Side-chain replacements in a minibinder against a FluMu domain protein

The target is the Mu-like prophage FluMu N-terminal domain-containing protein from Oceanospirillaceae.

Target sequence: MSKATIIVICAAGTGYRRAGEVFQQGRNEFPADHFNEAQLEQLRSDRRTELLEGEAVKDSEAQGAVDAKRLAELVAHIGQLDKKDAALWKEDGSPKANAYPKGTTAEERDAAWEAFTDELDKA

Starting minibinder sequence: SARLRRRIRAFKRRLLAEALPRGLSSEERFEKSIYYLIRMKRIVRAAGSEREIFDRLEALLAEAKRAQ

Folding the sequences together gives this model.
């Protein structure tokens, strides 16, 4: 292969601008030479982005990525949950699995909660 | 890195288990958990090293325990 692929996992909402790029929430794929070293350092140091290179890219392909539109729907869902209903919430303050729509995976729940709390941090 | 994220996640569980007073309603627990999660995110974002991250996270936990 003449060029390796790099992956940026964006925990922030779609439209997040960093390192000269606009990301969708979730998995973003780029050619290995898309970013210069300064941009790569920005992505490595940014807690909202995770840079995957080489071996880690193969590992991430086995895990799958959460679709950005689906993630936004789940974040909105969390915002609608009744905070006074103890049956919906774990002791750590995050929603229980049964508070999410049917078919929501653990990966989706984790990503949605992280994105929801990131939105609150921005406010 | 995956290792750093696992370590931060483990600390998050410890913080939320130890920082919240007993007897809170679900709404109070949500609000306090969010407060500490945001404090953690800001520490992780601002710190220049893994050592600084965890030094500041331990200080946050100590602060939270005093506030009980």
């Amino acid at each position: 292969m003449s060029k390796a692929t790099i992956i940026v996992i964006c925990a922030a909402g779609t439209g997040y601008r960093r390192a000269g790029e606009v990301f969708q929430q979730g998995r973003n794929e780029f050619p290995a030479d898309h970013f210069n070293e300064a941009q790569l350092e920005q992505l490595r140091s940014d807690r909202r982005t995770e840079l995957l290179e080489g071996e880690a890219v193969k590992d991430s392909e086995a895990q799958g990525a959460v679709d950005a539109k689906r993630l936004a729907e789940l974040v909105a869902h969390i915002g609608q949950l009744d905070k006074k209903d103890a049956a919906l919430w774990k002791e750590d303050g995050s929603p229980k699995a049964n508070a999410y729509p049917k078919g929501t995976t653990a990966e989706e729940r984790d990503a949605a909660w992280e994105a929801f709390t990131d939105e609150l941090d921005k406010a | 890195s995956a290792r750093l994220r696992r370590r931060i996640r483990a600390f998050k569980r410890r913080l939320l288990a130890e920082a919240l007073p007993r007897g809170l309603s679900s709404e109070e627990r949500f609000e306090k958990s969010i407060y500490y999660l945001i404090r953690m995110k800001r520490i992780v974002r601002a710190a220049g090293s893994e050592r600084e991250i965890f030094d500041r996270l331990e200080a946050l936990l100590a602060e939270a325990k005093r506030a009980q």

All structures and outcomes described here are computed predictions, and none has been tested by experiment.

Round 1. After S33Q, in helix 2, the binder shows a large predicted loss in affinity relative to the starting design. The binder's serine hydrogen-bonds to the backbone of target loop residue D92, whereas the glutamine variant cannot be placed on the target with confidence. The flexible amide may fit poorly against this loop, but there are no reliable contacts to confirm it. The starting design remains the parent, the best design so far and the one on which the next replacement is made.

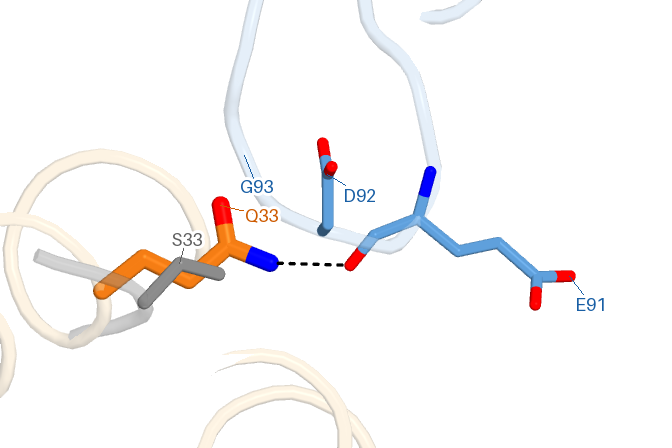
S33Q beside target E91, D92 and G93, with the old side chain in gray, the new one in orange and target residues in blue. In every panel, a dashed line is a polar contact in that particular model; the text follows the consensus of the predictions, so the two can differ.

Round 2. The variant combining L16I in helix 1 with S26P and F30R in helix 2 is predicted to be affinity-lowering. Binder I16 still rests on target D92. Proline keeps the contact with target A86 but cannot donate serine's hydrogen bond to the K83 backbone. Arginine bonds to that backbone instead, yet gives up phenylalanine's packing against target W113 and F116, and binder E27 loses its hold on target K83 and K84. Lost aromatic packing is a plausible cost, although the replacements cannot be judged separately. None is kept.

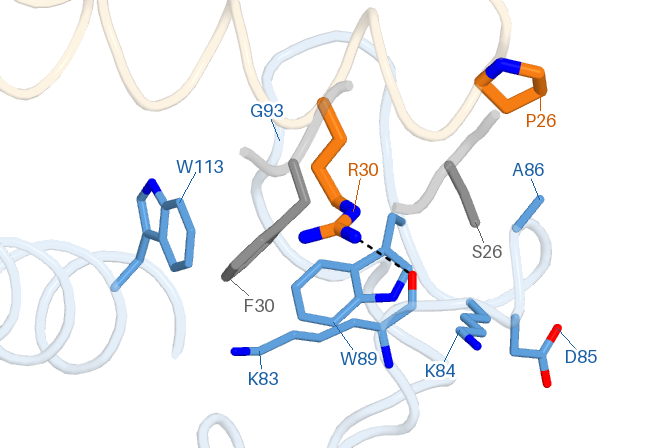
F30R and S26P among target K83, A86, W89, G93 and W113.

Round 3. The binder bearing R45D, in helix 2, is predicted to engage the target less tightly than the parent does. Arginine forms a salt bridge with target D121, while the short, negative aspartate finds no lasting partner. Binder K41 shifts toward D121 and leaves target E114 and T117. This acidic stretch of target helix appears to prefer a positive charge opposite it, and R45 stays.

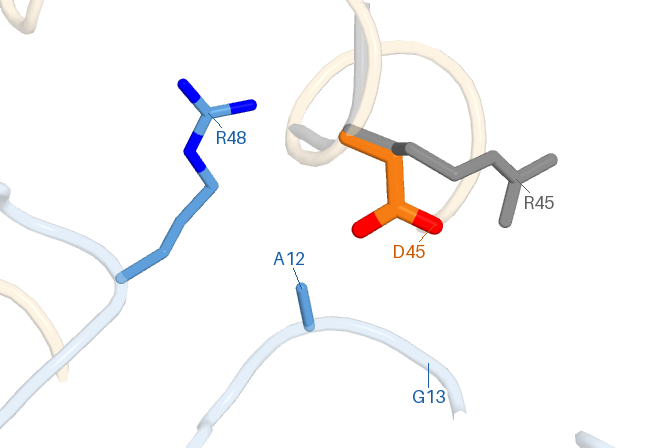
R45D with target A12, G13 and R48, the parent laid onto the variant's pose.

Round 4. If L37I is introduced into helix 2, binding is expected to improve. Leucine lies against target W113, and isoleucine keeps that contact while also reaching T117. The side chains are equal in size, but isoleucine branches closer to the backbone, which may suit the space between these target residues in this design. The L37I variant becomes the parent.

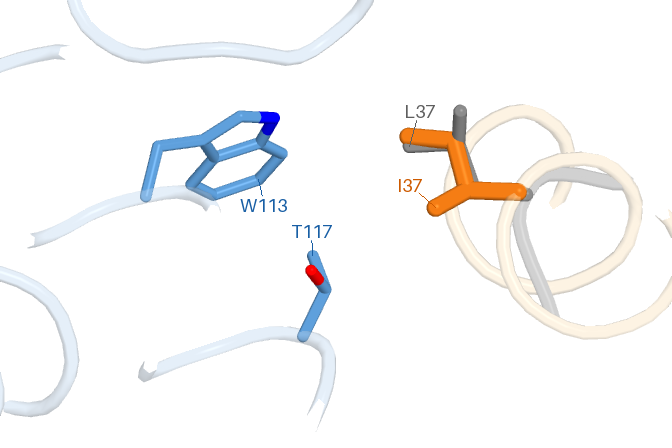
L37I against target W113 and T117.

Round 5. After L16K, F30Y and R42F, the binder is predicted to bind far more loosely. In the parent, L16 touches target D92, F30 sits among target K83, W89, W113 and F116, and R42 in helix 2 pairs with target D121. The variant has no dependable bound structure. Phenylalanine cannot make the salt bridge, and a tyrosine hydroxyl may be awkward in the aromatic cluster, but the blame cannot be apportioned. The parent is unchanged.

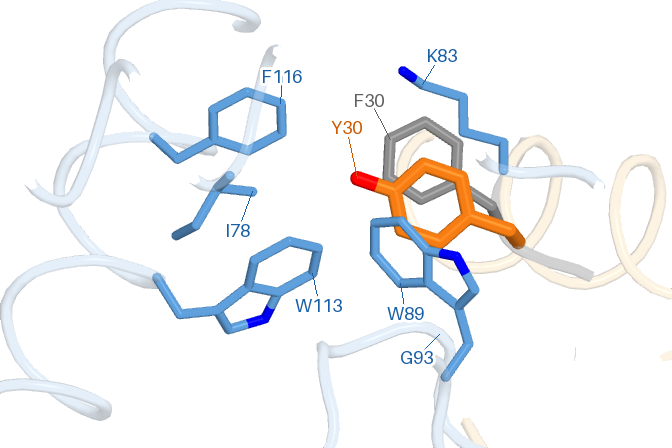
F30Y laid onto the parent's pose, near target K83, W89, W113 and F116.

Round 6. Carrying K41M in helix 2, the binder is predicted to bind the target far less readily. The lysine forms salt bridges with target E114 and D118 and a hydrogen bond to T117. Methionine has a similar reach but neither the charge nor the hydrogen-bond donor, and the variant's position on the target becomes uncertain. Since this replacement is made alone, it suggests that the charged tip matters and a long nonpolar chain is not enough. K41 is retained.

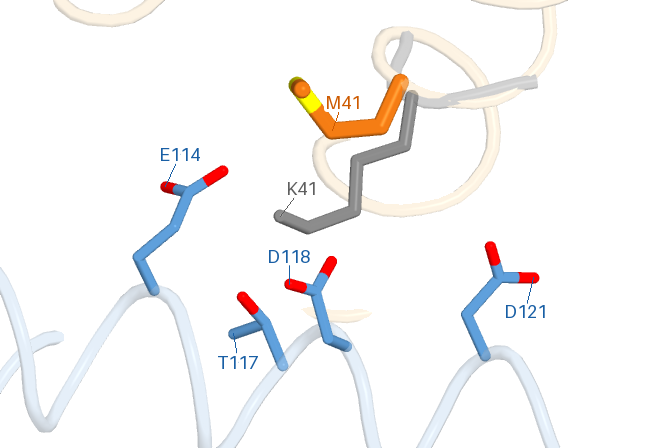
K41M laid onto the parent's pose, facing target E114, T117, D118 and D121.

Round 7. After E27Q and S33H, both in helix 2, the binder shows approximate parity with the parent in predicted affinity. Binder Q27 keeps the hydrogen bond to target K83, which runs between backbones, but loses contact with K84. Histidine preserves the bond to the target's D92 backbone, adds one to W113, and lies against D92, G93, S94 and W113. Position 33 can therefore hold a larger side chain. Losses elsewhere, including binder I37 against target W113, may offset these gains. Neither replacement is carried forward.

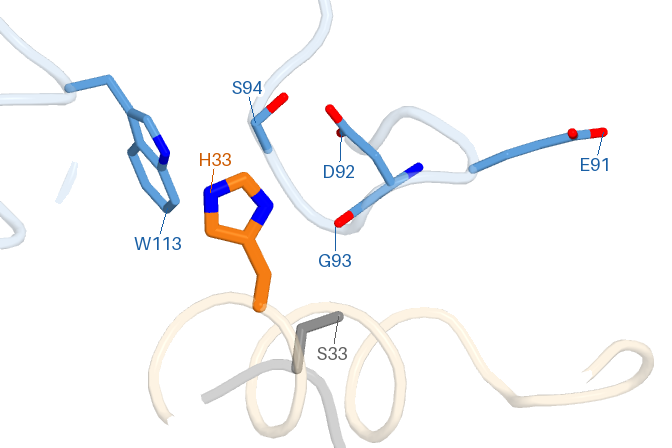
S33H beside target D92, G93, S94 and W113.

Round 8. The variant with F30L, I38A and K41L, all in helix 2, is computed to be strongly affinity-lowering. It gives up the ring that meets the target's aromatic cluster, most of the side chain that covers target L120 and D121, and the charge facing target E114 and D118. No trustworthy complex emerges. Round 6 suggests that losing the lysine could be enough, so little is learned about the other replacements. The parent stands.

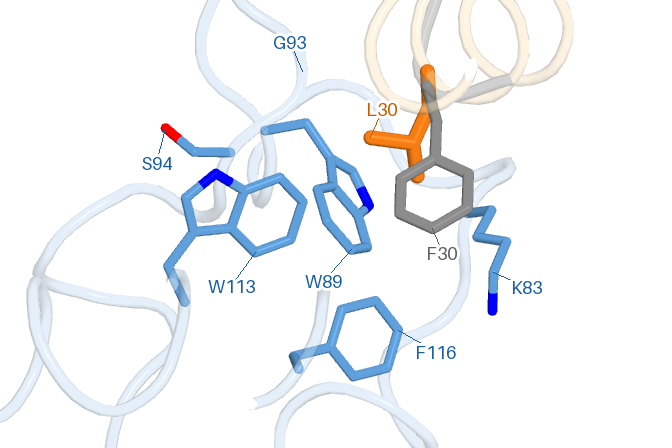
F30L laid onto the parent's pose, among target K83, W89, W113 and F116.

Round 9. The binder bearing F30E and R42N is expected to engage the target far less tightly than the parent does. Its placement is unreliable, so any explanation rests on the old contacts. Glutamate would bring a charge against target W89, W113 and F116, where shedding water is probably costly, and neutral asparagine cannot reproduce arginine's salt bridge with target D121. Both replacements are dropped.

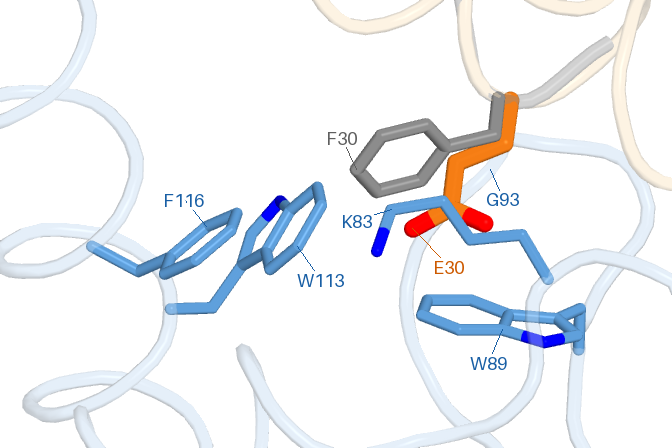
F30E laid onto the parent's pose, with target K83, W89, W113 and F116.

Round 10. If K12E in helix 1 is introduced with I34A and I38M in helix 2, binding is predicted to weaken greatly. Methionine preserves the contacts with target L120 and D121, but alanine only grazes L120, where I34 rests on both target W113 and L120. Binder K12 has just a marginal contact with target E114, and E12 has no steady one. Binder K41 also loses its salt bridge with E114. A hydrophobic gap at position 34 is a reasonable suspect, though it is not tested alone. The parent is kept.

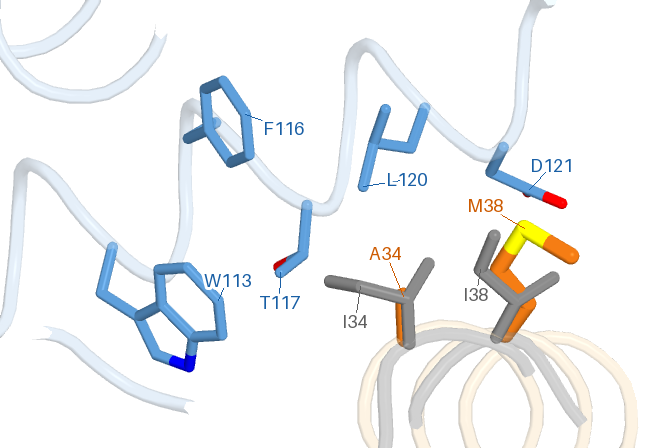
I38M and I34A opposite target W113, F116, T117, L120 and D121.

Round 11. After I37Y, the binder is predicted to bind much more loosely. Tyrosine touches target W113 and T117, as isoleucine does, and even adds a hydrogen bond to E114, so the contacts do not explain the loss. One possibility is that the ring is too bulky to sit comfortably between the helices of binder and target. I37 remains.

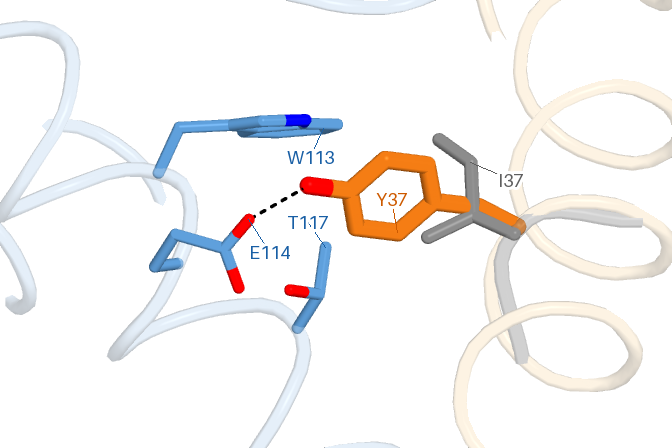
I37Y with target W113, E114 and T117, the parent laid onto the variant's pose.

Round 12. With E31G and S33A in helix 2, the binder is predicted to bind the target more readily. Position 31 has no persistent target contact before or after. Alanine gives up serine's hydrogen bond and only brushes target D92 and G93, while binder L20 gains packing against D92 and binder S26 against target W89. The hydrogen bond thus appears dispensable, and the pair may let neighboring residues settle closer to the target loop. Neither replacement can be credited alone, and both enter the new parent.

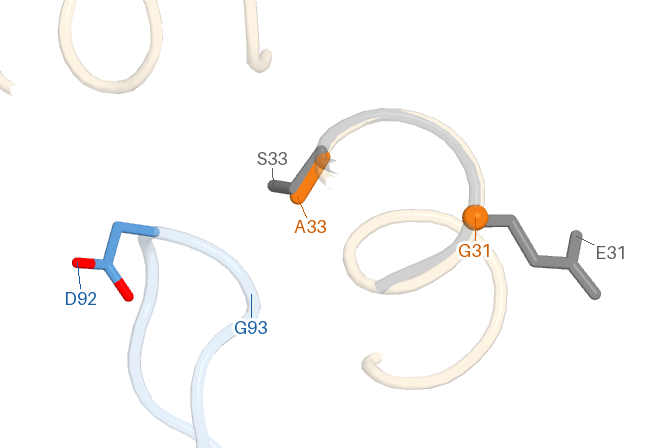
S33A and E31G with target D92 and G93, the parent laid onto the variant's pose.

Round 13. After I37L, which restores the starting residue, the binder shows about the same predicted affinity as the parent. Leucine keeps the contact with target W113 and loses the one with T117. The advantage of isoleucine in round 4 therefore seems to depend on the surrounding sequence, and touching T117 from here is not always decisive. The parent keeps I37.

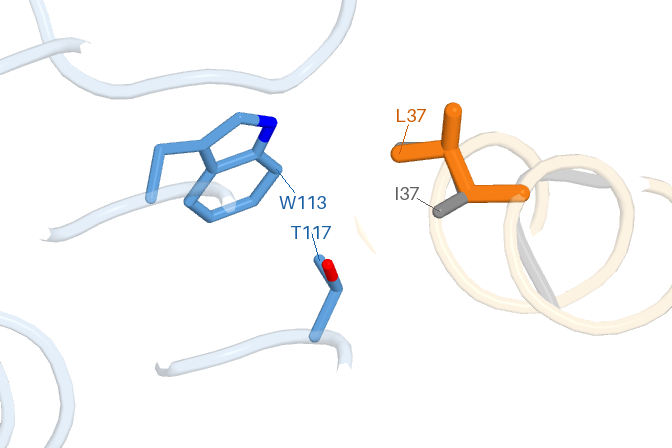
I37L against target W113 and T117.

Round 14. The variant with K12H, L20K and S26L is predicted to be strongly affinity-lowering. In this parent K12 forms a salt bridge with target E114, which histidine trades for contact with target D92. In the binder's loop, L20 rests on D92, but lysine finds no steady partner. Leucine at position 26 touches target K84 and A86 without serine's hydrogen bond to K83, and the backbone bond from binder E27 to K83 also disappears. A looser grip on the target loop probably contributes, and all three replacements are discarded.

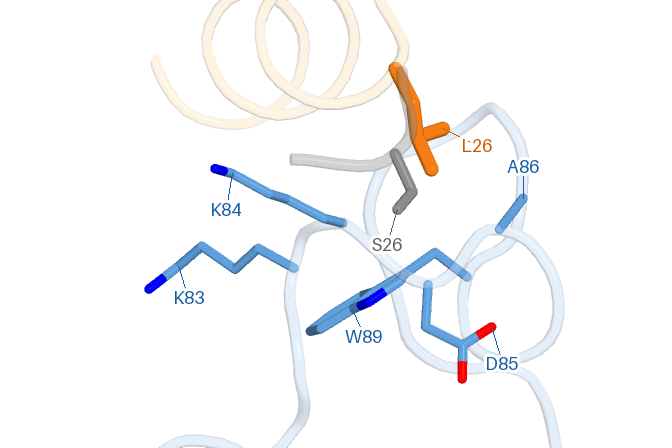
S26L beside target K83, K84, A86 and W89.

Round 15. The binder bearing L16F, F30D and I53W is computed to engage the target far less tightly than the parent does. Binder L16 normally touches target D92, while I53 in helix 3 has no steady part in the interface. The variant yields no credible bound arrangement. A short, charged aspartate seems a poor substitute for phenylalanine among the target's aromatic rings, although the two bulkier replacements could also disturb the binder's own packing. The parent is unchanged.

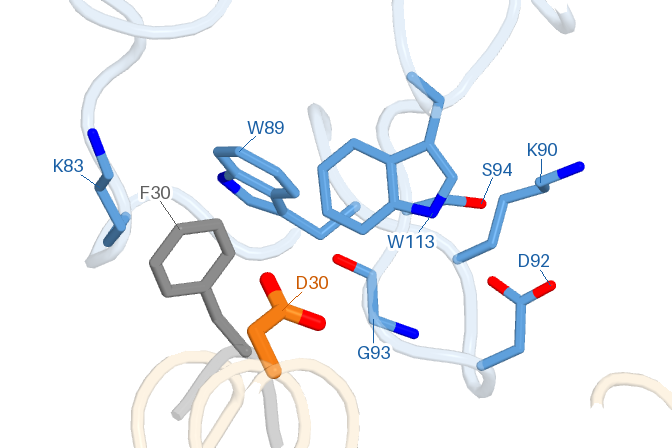
F30D laid onto the parent's pose, near target K83, W89, G93 and W113.

Round 16. If K12E, K32R in helix 2 and G48R in the following loop are introduced, binding is expected to improve. None of the new side chains holds a steady target contact. The salt bridges from binder positions 12 and 41 to target E114 are lost, as is the packing of binder L16 on target D92, so the contacts do not account for the gain. The result does show that K12E, also present in round 10, can be tolerated. All three replacements pass into the new parent.

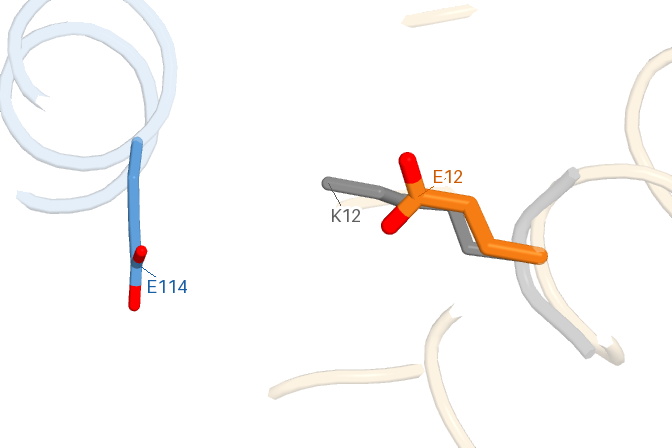
K12E near target E114.

Round 17. After R5Y and R9Y in helix 1, together with E27N, the binder is predicted to bind far more loosely. Position 5 stays at the fringe of target E114, but tyrosine at position 9 loses arginine's salt bridge with that residue. Binder N27 keeps the backbone bond to target K83 while losing K84, and the binder shifts on the target. With positions 12 and 41 no longer pairing with E114, the loss of R9 may be especially costly, though its effect is not isolated. The parent is retained.

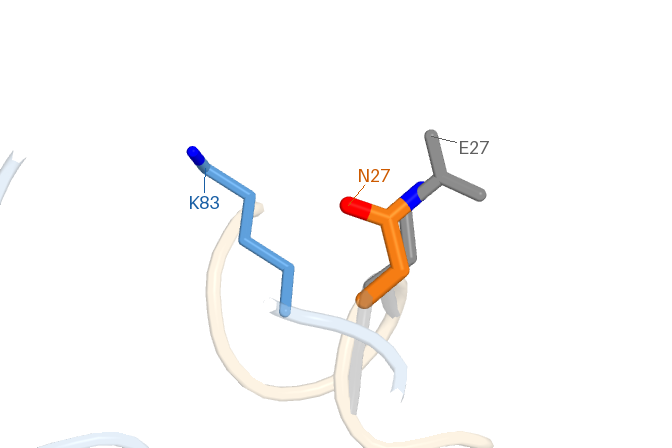
E27N with target K83, the parent laid onto the variant's pose.

Round 18. Carrying L16R and L20K, the binder is expected to bind the target much less readily. Arginine turns a glancing contact with target D92 into packing and a salt bridge, while lysine abandons the packing of L20 on D92 and only skims target E91. Both variants containing L20K fare badly, which hints that leucine is worth more here than added positive charge, although L20K is never tried alone. Neither replacement is kept.

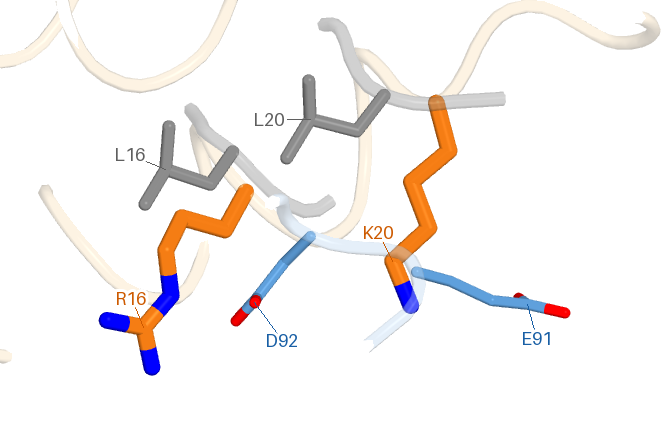
L16R and L20K with target E91 and D92, the parent laid onto the variant's pose.

Round 19. After E12Y, F30R and I37T, the binder shows a large predicted loss in affinity relative to the parent. Binder E12 has no steady contact to lose, but F30 and I37 both lie against target W113, and both become more polar. The variant cannot be positioned reliably, so erosion of the hydrophobic center is an inference, consistent with the loss of W113 contact by R30 in round 2. The parent stands.

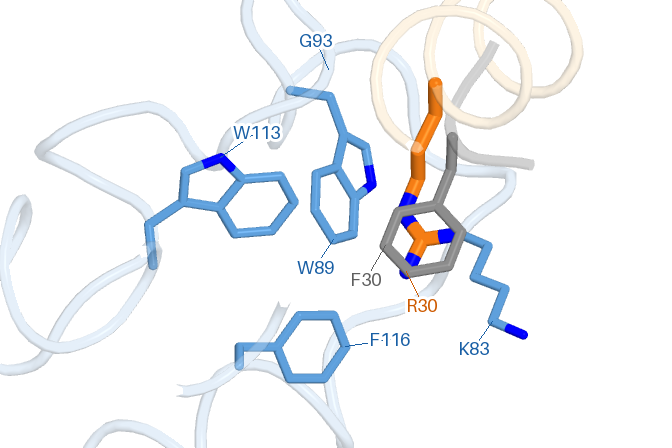
F30R with target K83, W89, G93, W113 and F116.

The best design overall comes from round 16 and carries K12E, E31G, K32R, S33A, L37I and G48R. It is predicted to bind far better than the starting design, and its interface is modelled with confidence.

Final sequence: SARLRRRIRAFERRLLAEALPRGLSSEERFGRAIYYIIRMKRIVRAARSEREIFDRLEALLAEAKRAQ

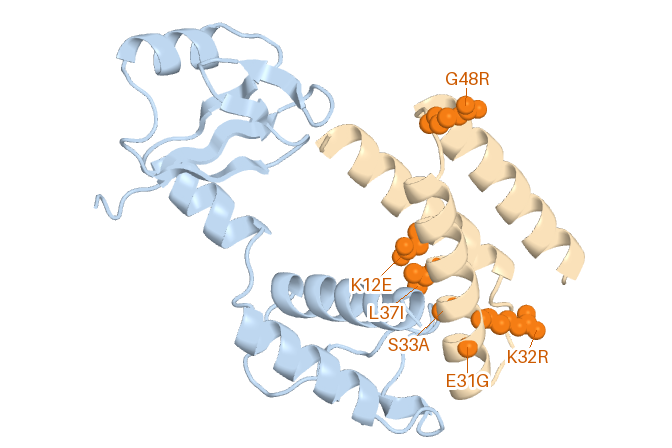
The final complex, with the target in pale blue, the binder in pale orange and side chains that differ from the start as orange spheres.

The predictions favor a binder whose helix 2 presents a hydrophobic strip followed by positive charges. Binder F30 meets target K83, W89, W113 and F116, and medium-sized aliphatic residues at binder positions 34, 37 and 38 cover target W113, T117 and L120. Isoleucine or leucine can serve at 37. Further along, binder K41 engages target T117 and D118, binder R42 and R45 pair with target D121, and R9 from helix 1 pairs with target E114.

Against the target loop, the favored design uses S26 and the backbone of residue 27 to hydrogen-bond to target K83, with R29 on target E91 and L20 on target D92. Alanine suffices at binder position 33, and histidine appears tolerated.

Single replacements argue against glutamine at binder position 33, tyrosine at 37, an uncharged methionine at 41 and an acidic residue at 45. Every variant that replaces binder F30, L20, S26, I34 or R42 also loses predicted affinity, though always alongside other changes. Added polar contacts are no guarantee of a gain, and the predictions favor keeping the hydrophobic strip and its neighboring basic residues intact.